Shaping an antibody interface on a YhbY family RNA-binding protein

The surface covered by this antibody Fv is largely helical, with acidic and basic side chains lying beside hydrophobic ones. It belongs to a YhbY family RNA-binding protein from Erysipelotrichia. Every structure and outcome here comes from computer prediction, and none is measured.

Target sequence: MLSNKDRQELFALSNKLKIRYIIGKDNLSAKVFEMLDKALTANELIKVSINKHAEGEVEFFAKSISEKLGCFLIKIVGRTIVLYRQSPKRKVK

Starting design: VH: QVQLVQSGAEVKETGESLNISCKVSGNNSTEHPISWVRQMPGNGLEWMGRIGFDYGVTNYRPSFQGHVTISADKSTSTAYLQWRSLKASDTAMYYCAREGVDQGKIKNILLGFDIWGQGTMVTVSS VL: EIVMTQSPLTLPVTPGAPASISCRSSQSLLLSNGNSYLDWYLQKPGQSPQLLIYLASNRFSGVPDRFSGSGSGTDFTLKISRVEAEDVGVYYCMQSLELYDFGQGTRLEIK

In silico complex, binder last:
Amino acid sequence: MLSNKDRQELFALSNKLKIRYIIGKDNLSAKVFEMLDKALTANELIKVSINKHAEGEVEFFAKSISEKLGCFLIKIVGRTIVLYRQSPKRKVK
Amino acid sequence: QVQLVQSGAEVKETGESLNISCKVSGNNSTEHPISWVRQMPGNGLEWMGRIGFDYGVTNYRPSFQGHVTISADKSTSTAYLQWRSLKASDTAMYYCAREGVDQGKIKNILLGFDIWGQGTMVTVSS
Amino acid sequence: EIVMTQSPLTLPVTPGAPASISCRSSQSLLLSNGNSYLDWYLQKPGQSPQLLIYLASNRFSGVPDRFSGSGSGTDFTLKISRVEAEDVGVYYCMQSLELYDFGQGTRLEIK
């Protein structure tokens, strides 16, 4: 469980991220879930943007991804979702 | 306790419209998407589509796209399945089902369809 | 859409005997997080479906421990260690990775 302080710190760190994953016309396909799952394992903290070709509201995507992949929803900013999941592969931090 | 209560059985003729409902009760009743599932007489289960209460987003199985309309009213915690013009092949039992989440001590765990309505039998005569 | 194929379609079982139902998917249901997105449901005669197993192997609350799920990727099995009369009904697997698709069902019968 993440405290509000932890969430604020993770959001601040997310502003330094250069790489952004994109959900478009493929919506929440198996390929998209696999891509995001691998991204969370590799990076722990990621940004995901929902472009105009995706069907649905950002909040629905955020809820679906966090529940299916077992990750924390840190913040939604416009059509961008910030997600976090602790990973055994990233023991540096 | 969360319950899904569906509207009563319907006997209709081809060409008529129909709206059947699924009312969700209990705490946080609108936090979960509702799916509709069809079971034609003597046949198995077919997922038709889903809707979330907060944003009205609907996902349809392609074979049902354009044939039914799924909608929801957050203020009454009710999901709907609607036909503009019924066909005899629409005769079936229709279930609503909730996408469940086990609220674990660390994180939520997706459960599949953990709560089902009692079903609405729709009979369409030619 | 993911095609879900069950076997057998009808399964007669002597009371007290074990039962095994197979489910195969047309594509892998496994993500790199280790989960396989496969559920099992039972529809008893005259009743709504009920969830038995989620994520391939987890028993839903209240489901007796004689029910167990196993498998990963594309091949899954539901086992009942000792079939009881109340277990009669139609068993469905369902993939939950990419929206939802049910298998065609397996009717479990006593005798």

Antibody residues are labelled HC (heavy chain) or LC (light chain) and numbered sequentially along each chain; residues without a chain label belong to the target. Initially, the HC loops lie against Phe60, Lys63 and Glu67, while the LC loops reach Ala30, Glu34, Asp37 and Lys68. Each variant is made from, and compared with, the best design so far.

The first variant combines HC E31D and HC K107P. HC Glu31, in CDR-H1, has a backbone hydrogen bond to Lys63, and HC Lys107, in CDR-H3, grazes Gly70. Predicted affinity rises, and both mutations are kept. HC Asp31 only brushes Lys63, but HC Pro107 settles against Gly70, Cys71 and Phe72, while HC Ile106 gains Phe72 and HC Leu110 gains Glu67. Proline may stiffen the loop against this uncharged patch, although its effect is not isolated.

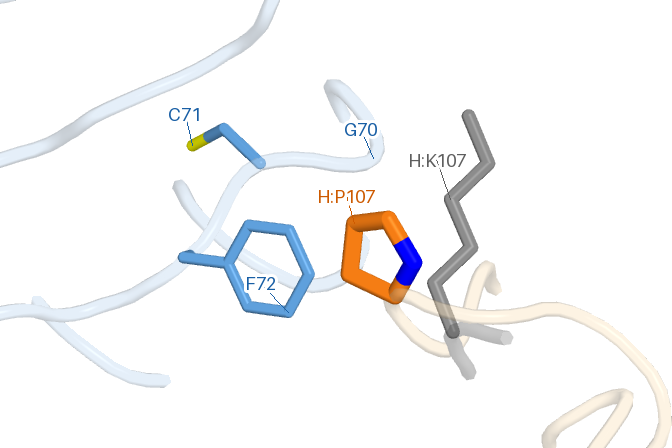
HC K107P beside Gly70, Cys71 and Phe72, with the old side chain gray, the new one orange and target residues blue. The close-ups each come from a single predicted structure, whose polar contacts are dashed; the description keeps to bonds found in a majority of the models.

HC Y55N is next paired with LC N33E. HC Tyr55, in CDR-H2, rests on Glu57, Glu59 and Phe60; LC Asn33, in CDR-L1, hydrogen-bonds to Asp37 and the Leu69 backbone. The variant scores far below the best design so far and cannot be placed reliably on the target. Losing the ring and bringing a carboxylate near Asp37 are both plausible costs.

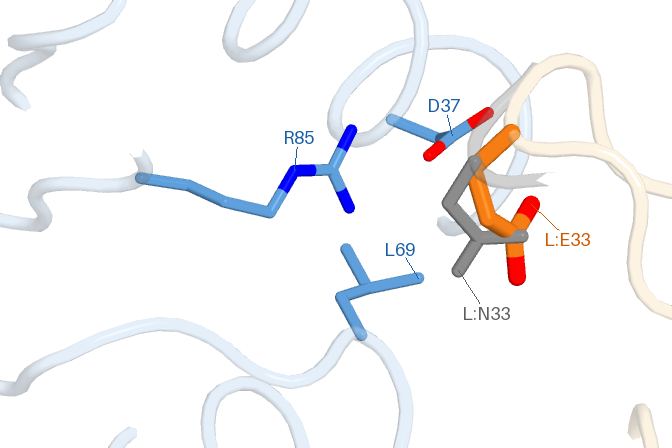
LC N33E with Asp37, Leu69 and Arg85.

HC Y55L alters the same tyrosine, alongside HC I106M at the isoleucine touching Phe72. This pair is predicted to bind much worse. HC Leu55 retains Glu57 and Phe60 but loses Glu59, while HC Met106 reaches Met1 as well as Phe72. Leucine may cover this surface less well than a flat ring.

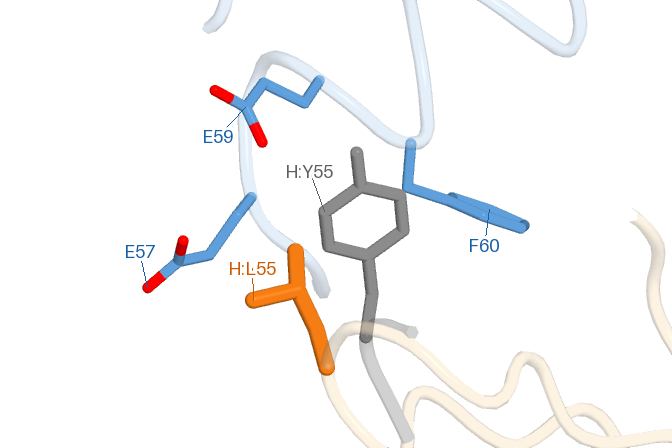
HC Y55L with Glu57, Glu59 and Phe60.

HC I106E changes the Phe72 contact again, and LC L31V shortens a leucine lying against Phe33, Glu34 and Asp37. Predicted affinity falls sharply, with no dependable binding geometry. Glutamate may suit the hydrophobic Phe72 poorly, and valine may not reach the helix.

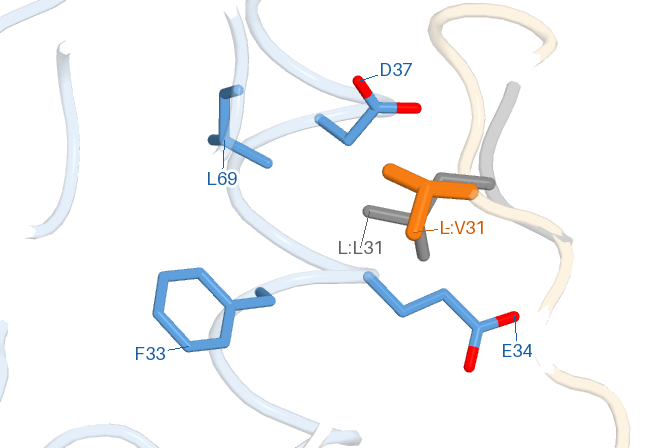
LC L31V, overlaid on the earlier design's pose, with Phe33, Glu34, Asp37 and Leu69.

Two tyrosines follow: HC D31Y, at the light contact with Lys63, and LC L31Y, at the leucine on the Glu34 helix. The result scores far below the best design so far. Its placement is uncertain, so crowding by either ring is only a conjecture.

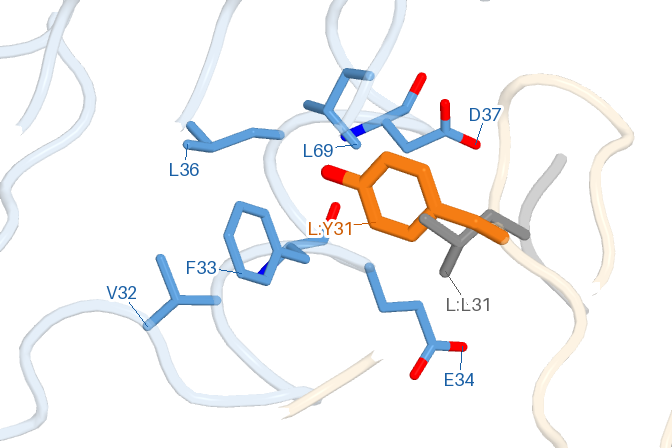
LC L31Y, overlaid on the earlier design's pose, with Phe33, Glu34, Asp37 and Leu69 among the residues shown.

In CDR-H3, HC V101W enlarges a valine that now skims Glu67, and HC P107K removes the proline lying over Gly70 to Phe72. Binding is predicted to be much worse, and the complex is unresolved. The starting design accommodates HC Lys107, so the bulky tryptophan probably contributes.

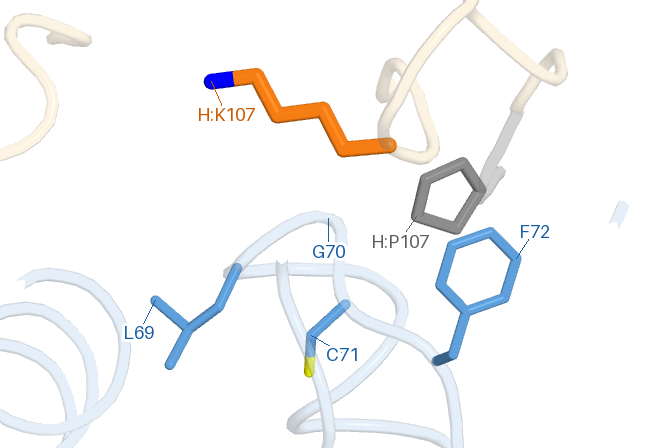
HC P107K with Leu69, Gly70, Cys71 and Phe72.

HC L110Y is tested with LC S32A. HC Leu110 lies against Glu67 and Lys68 and shares a main-chain hydrogen bond with Glu67; LC Ser32 hydrogen-bonds to Asp37 and Thr41. Predicted affinity falls a long way, leaving no trustworthy model of the contacts. Alanine lacks the serine's bonding hydroxyl, and tyrosine may be too large for the leucine's place.

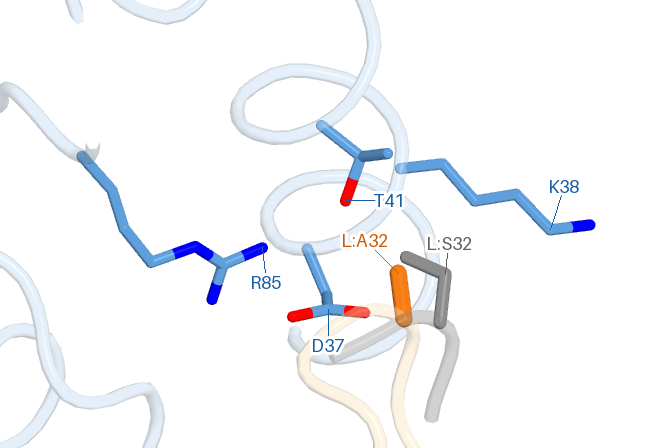
LC S32A, overlaid on the earlier design's pose, with Asp37, Lys38, Thr41 and Arg85.

HC Y55L returns, now with HC I106N, again changing the residues over Phe60 and Phe72. This variant too scores far below the best design so far. HC Leu55 holds only Glu57, while HC Asn106 still meets Phe72. The shared leucine is the natural suspect in both losses, though it is never tested alone.

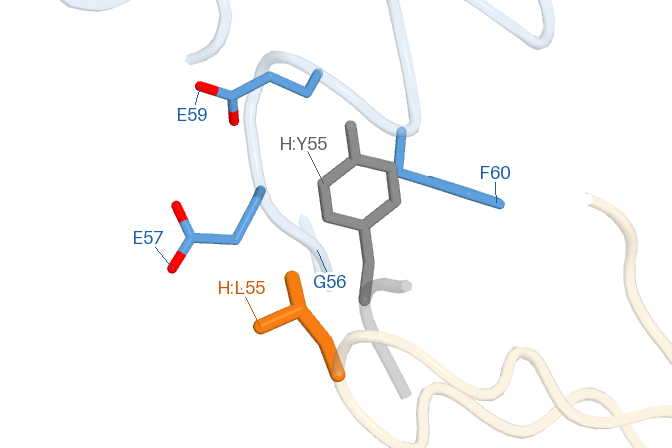
HC Y55L with Gly56, Glu57, Glu59 and Phe60.

At the same two sites, HC Y55F removes the hydroxyl from the ring on Glu57, Glu59 and Phe60, and HC I106K puts a charge beside Phe72. The variant is predicted to bind better and becomes the best design so far. HC Phe55 contacts Glu59, Phe60 and Lys63, HC Lys106 turns to Met1, and LC Leu31 loses Phe33. An aromatic ring without its hydroxyl appears sufficient here, but either mutation could supply the gain.

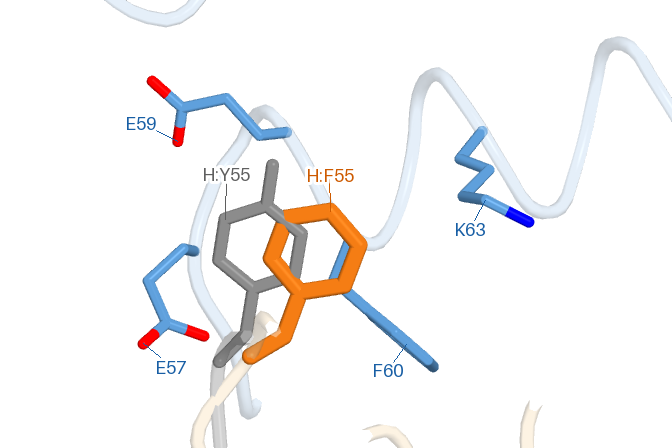
HC Y55F with Glu57, Glu59, Phe60 and Lys63.

HC R50I and HC N108S replace marginal contacts: the arginine with Phe60, the asparagine with Ser66, Glu67 and Gly70. Predicted affinity falls steeply, and no reliable complex emerges. Such faint contacts do not explain the loss; these residues may instead support the antibody's loops.

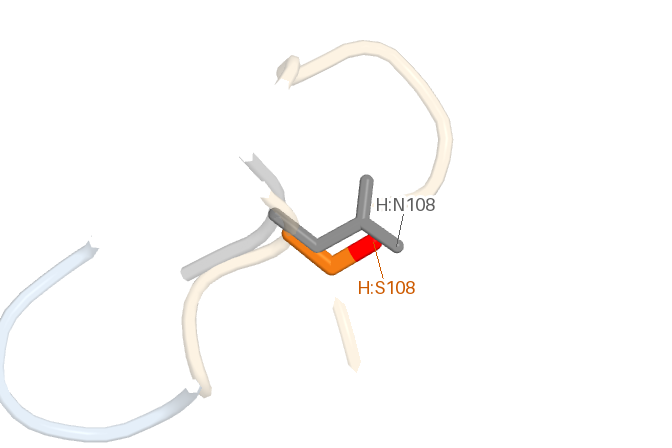
HC N108S, with no target residue near enough to be drawn.

HC F55Y restores the hydroxyl to the ring over Phe60, while LC L97S shrinks a CDR-L3 leucine that touches Ala30 and bonds through its backbone to Lys68. The pair scores far below the best design so far, with its position on the target in doubt. Earlier designs tolerate HC Tyr55, which points tentatively to the small serine.

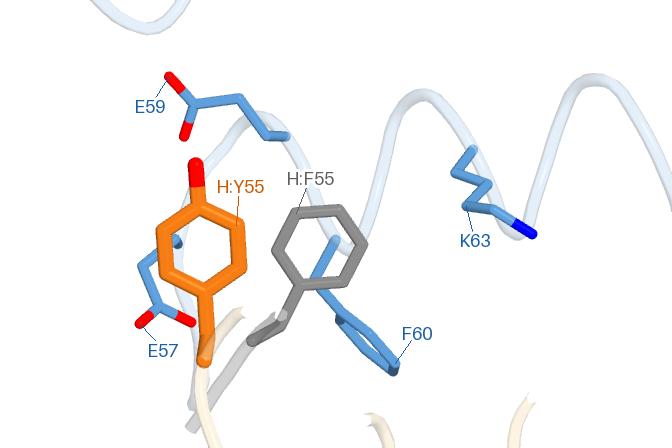
HC F55Y, overlaid on the earlier design's pose, with Glu57, Glu59, Phe60 and Lys63.

HC R50I, at the edge of Phe60, is then combined with HC L110E, at the leucine against Glu67 and Lys68. The prediction is for much worse binding, without a credible docking position. The new glutamate may be repelled by Glu67, though the arginine substitution could also be responsible.

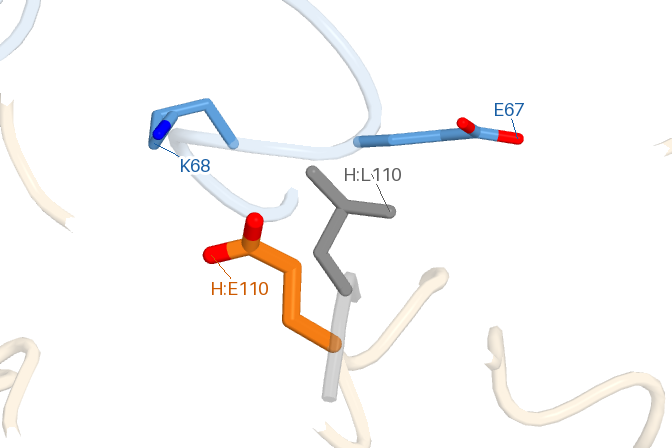
HC L110E, overlaid on the earlier design's pose, with Glu67 and Lys68.

HC K106R preserves the charge next to Met1, and LC S32G removes the side chain bonded to Asp37 and Thr41. Predicted affinity falls substantially. HC Arg106 still touches Met1 and HC Val101 regains Glu67, but LC Gly32 keeps only the backbone bond to Asp37. The missing hydroxyl is a likely cause, consistent with the alanine variant.

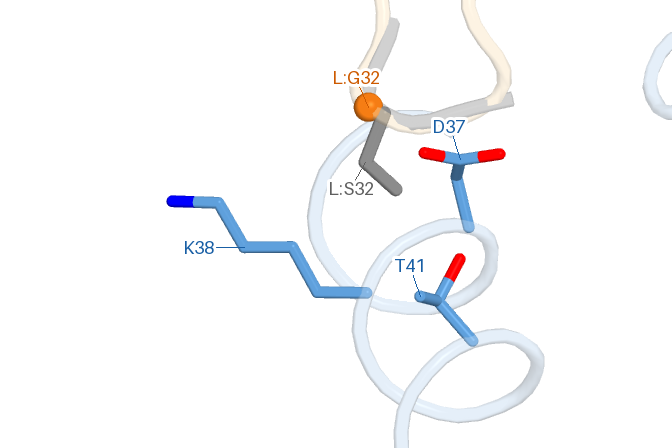
LC S32G with Asp37, Lys38 and Thr41.

HC L110Q and LC L31F replace the leucine on Glu67 and Lys68 and the leucine on Glu34 and Asp37. The variant scores far below the best design so far, and its contacts cannot be assigned with confidence. Both sites may favor leucine's size and nonpolar shape, since every replacement tried accompanies a large loss.

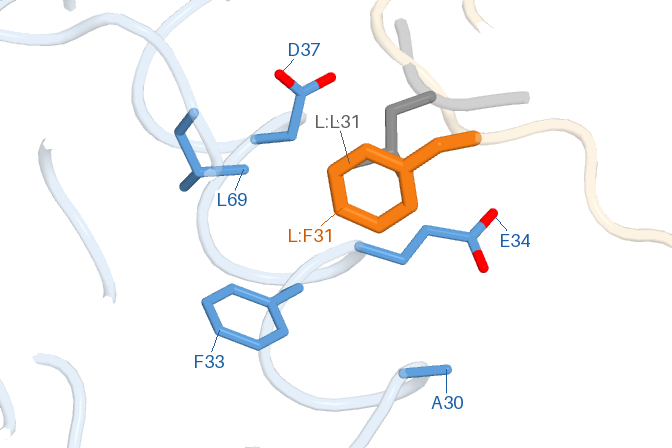
LC L31F with Ala30, Phe33, Glu34, Asp37 and Leu69.

HC V57W enlarges the valine on Phe60, and LC E98L replaces a glutamate that touches Ser29 and Ala30 and hydrogen-bonds to the Ala30 backbone. This design is predicted to bind far worse and has no well-defined placement. Tryptophan may crowd Phe60, and leucine's side chain cannot form hydrogen bonds.

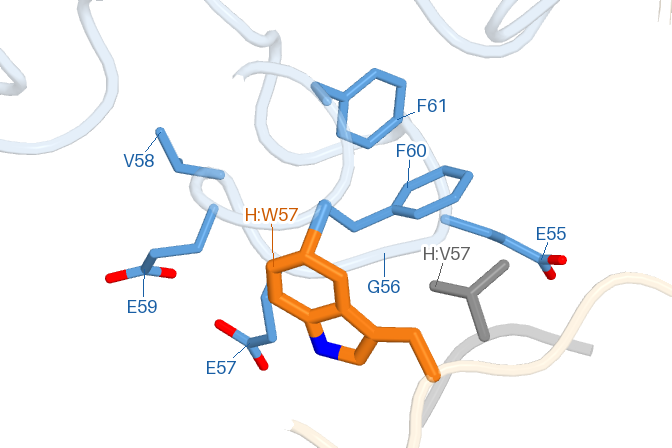
HC V57W with the target stretch from Glu55 to Phe61.

HC D31E lengthens the aspartate brushing Lys63, while LC L97Y changes the leucine contacting Ala30 and Lys68. Predicted affinity rises, and both mutations are carried forward. HC Glu31 recovers its backbone bond to Lys63. LC Tyr97 keeps the backbone bond to Lys68 and now lies against Glu34, hydrogen-bonding to it. The ring's reach and hydroxyl plausibly suit that carboxylate, although the restored glutamate may share the credit.

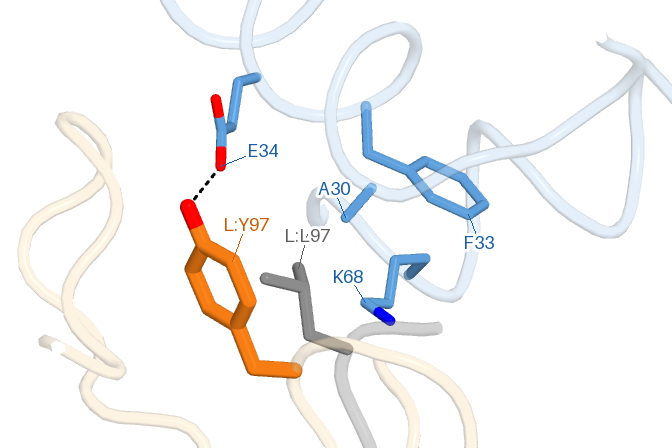
LC L97Y with Ala30, Phe33, Glu34 and Lys68.

This last variant is the best overall, scoring far above the starting design with a confidently predicted interface. Its net mutations are HC Y55F, HC I106K, HC K107P and LC L97Y.

Final design: VH: QVQLVQSGAEVKETGESLNISCKVSGNNSTEHPISWVRQMPGNGLEWMGRIGFDFGVTNYRPSFQGHVTISADKSTSTAYLQWRSLKASDTAMYYCAREGVDQGKKPNILLGFDIWGQGTMVTVSS VL: EIVMTQSPLTLPVTPGAPASISCRSSQSLLLSNGNSYLDWYLQKPGQSPQLLIYLASNRFSGVPDRFSGSGSGTDFTLKISRVEAEDVGVYYCMQSYELYDFGQGTRLEIK

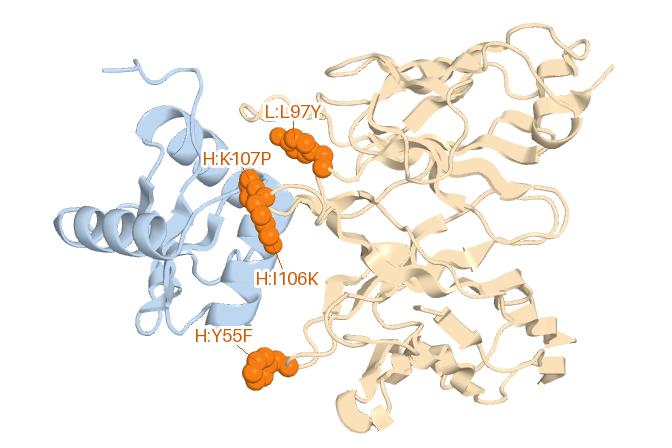
The final complex, with the target pale blue, the binder pale orange and side chains that differ from the start as orange spheres.

The predictions favor a binder that meets the Glu34 to Thr41 helix with hydrogen bonds and closely fitted side chains: LC Ser32 and LC Asn33 at Asp37, with LC Leu31 and LC Tyr97 at Glu34. Glu67 and Lys68 are held by HC Leu110 and by hydrogen bonds from the LC. The patch from Gly70 to Phe72 suits a compact proline at HC 107, with HC Lys106 reaching Phe72 and Met1. Around Glu57 and Phe60, an aromatic ring at HC 55 and a small valine at HC 57 are preferred.

Because mutations come in pairs, these preferences remain inferences. They argue against adding acids beside Asp37 or Glu67, removing the LC Ser32 hydroxyl, replacing HC Arg50, or putting large rings at LC 31, HC 57, HC 101 and HC 110.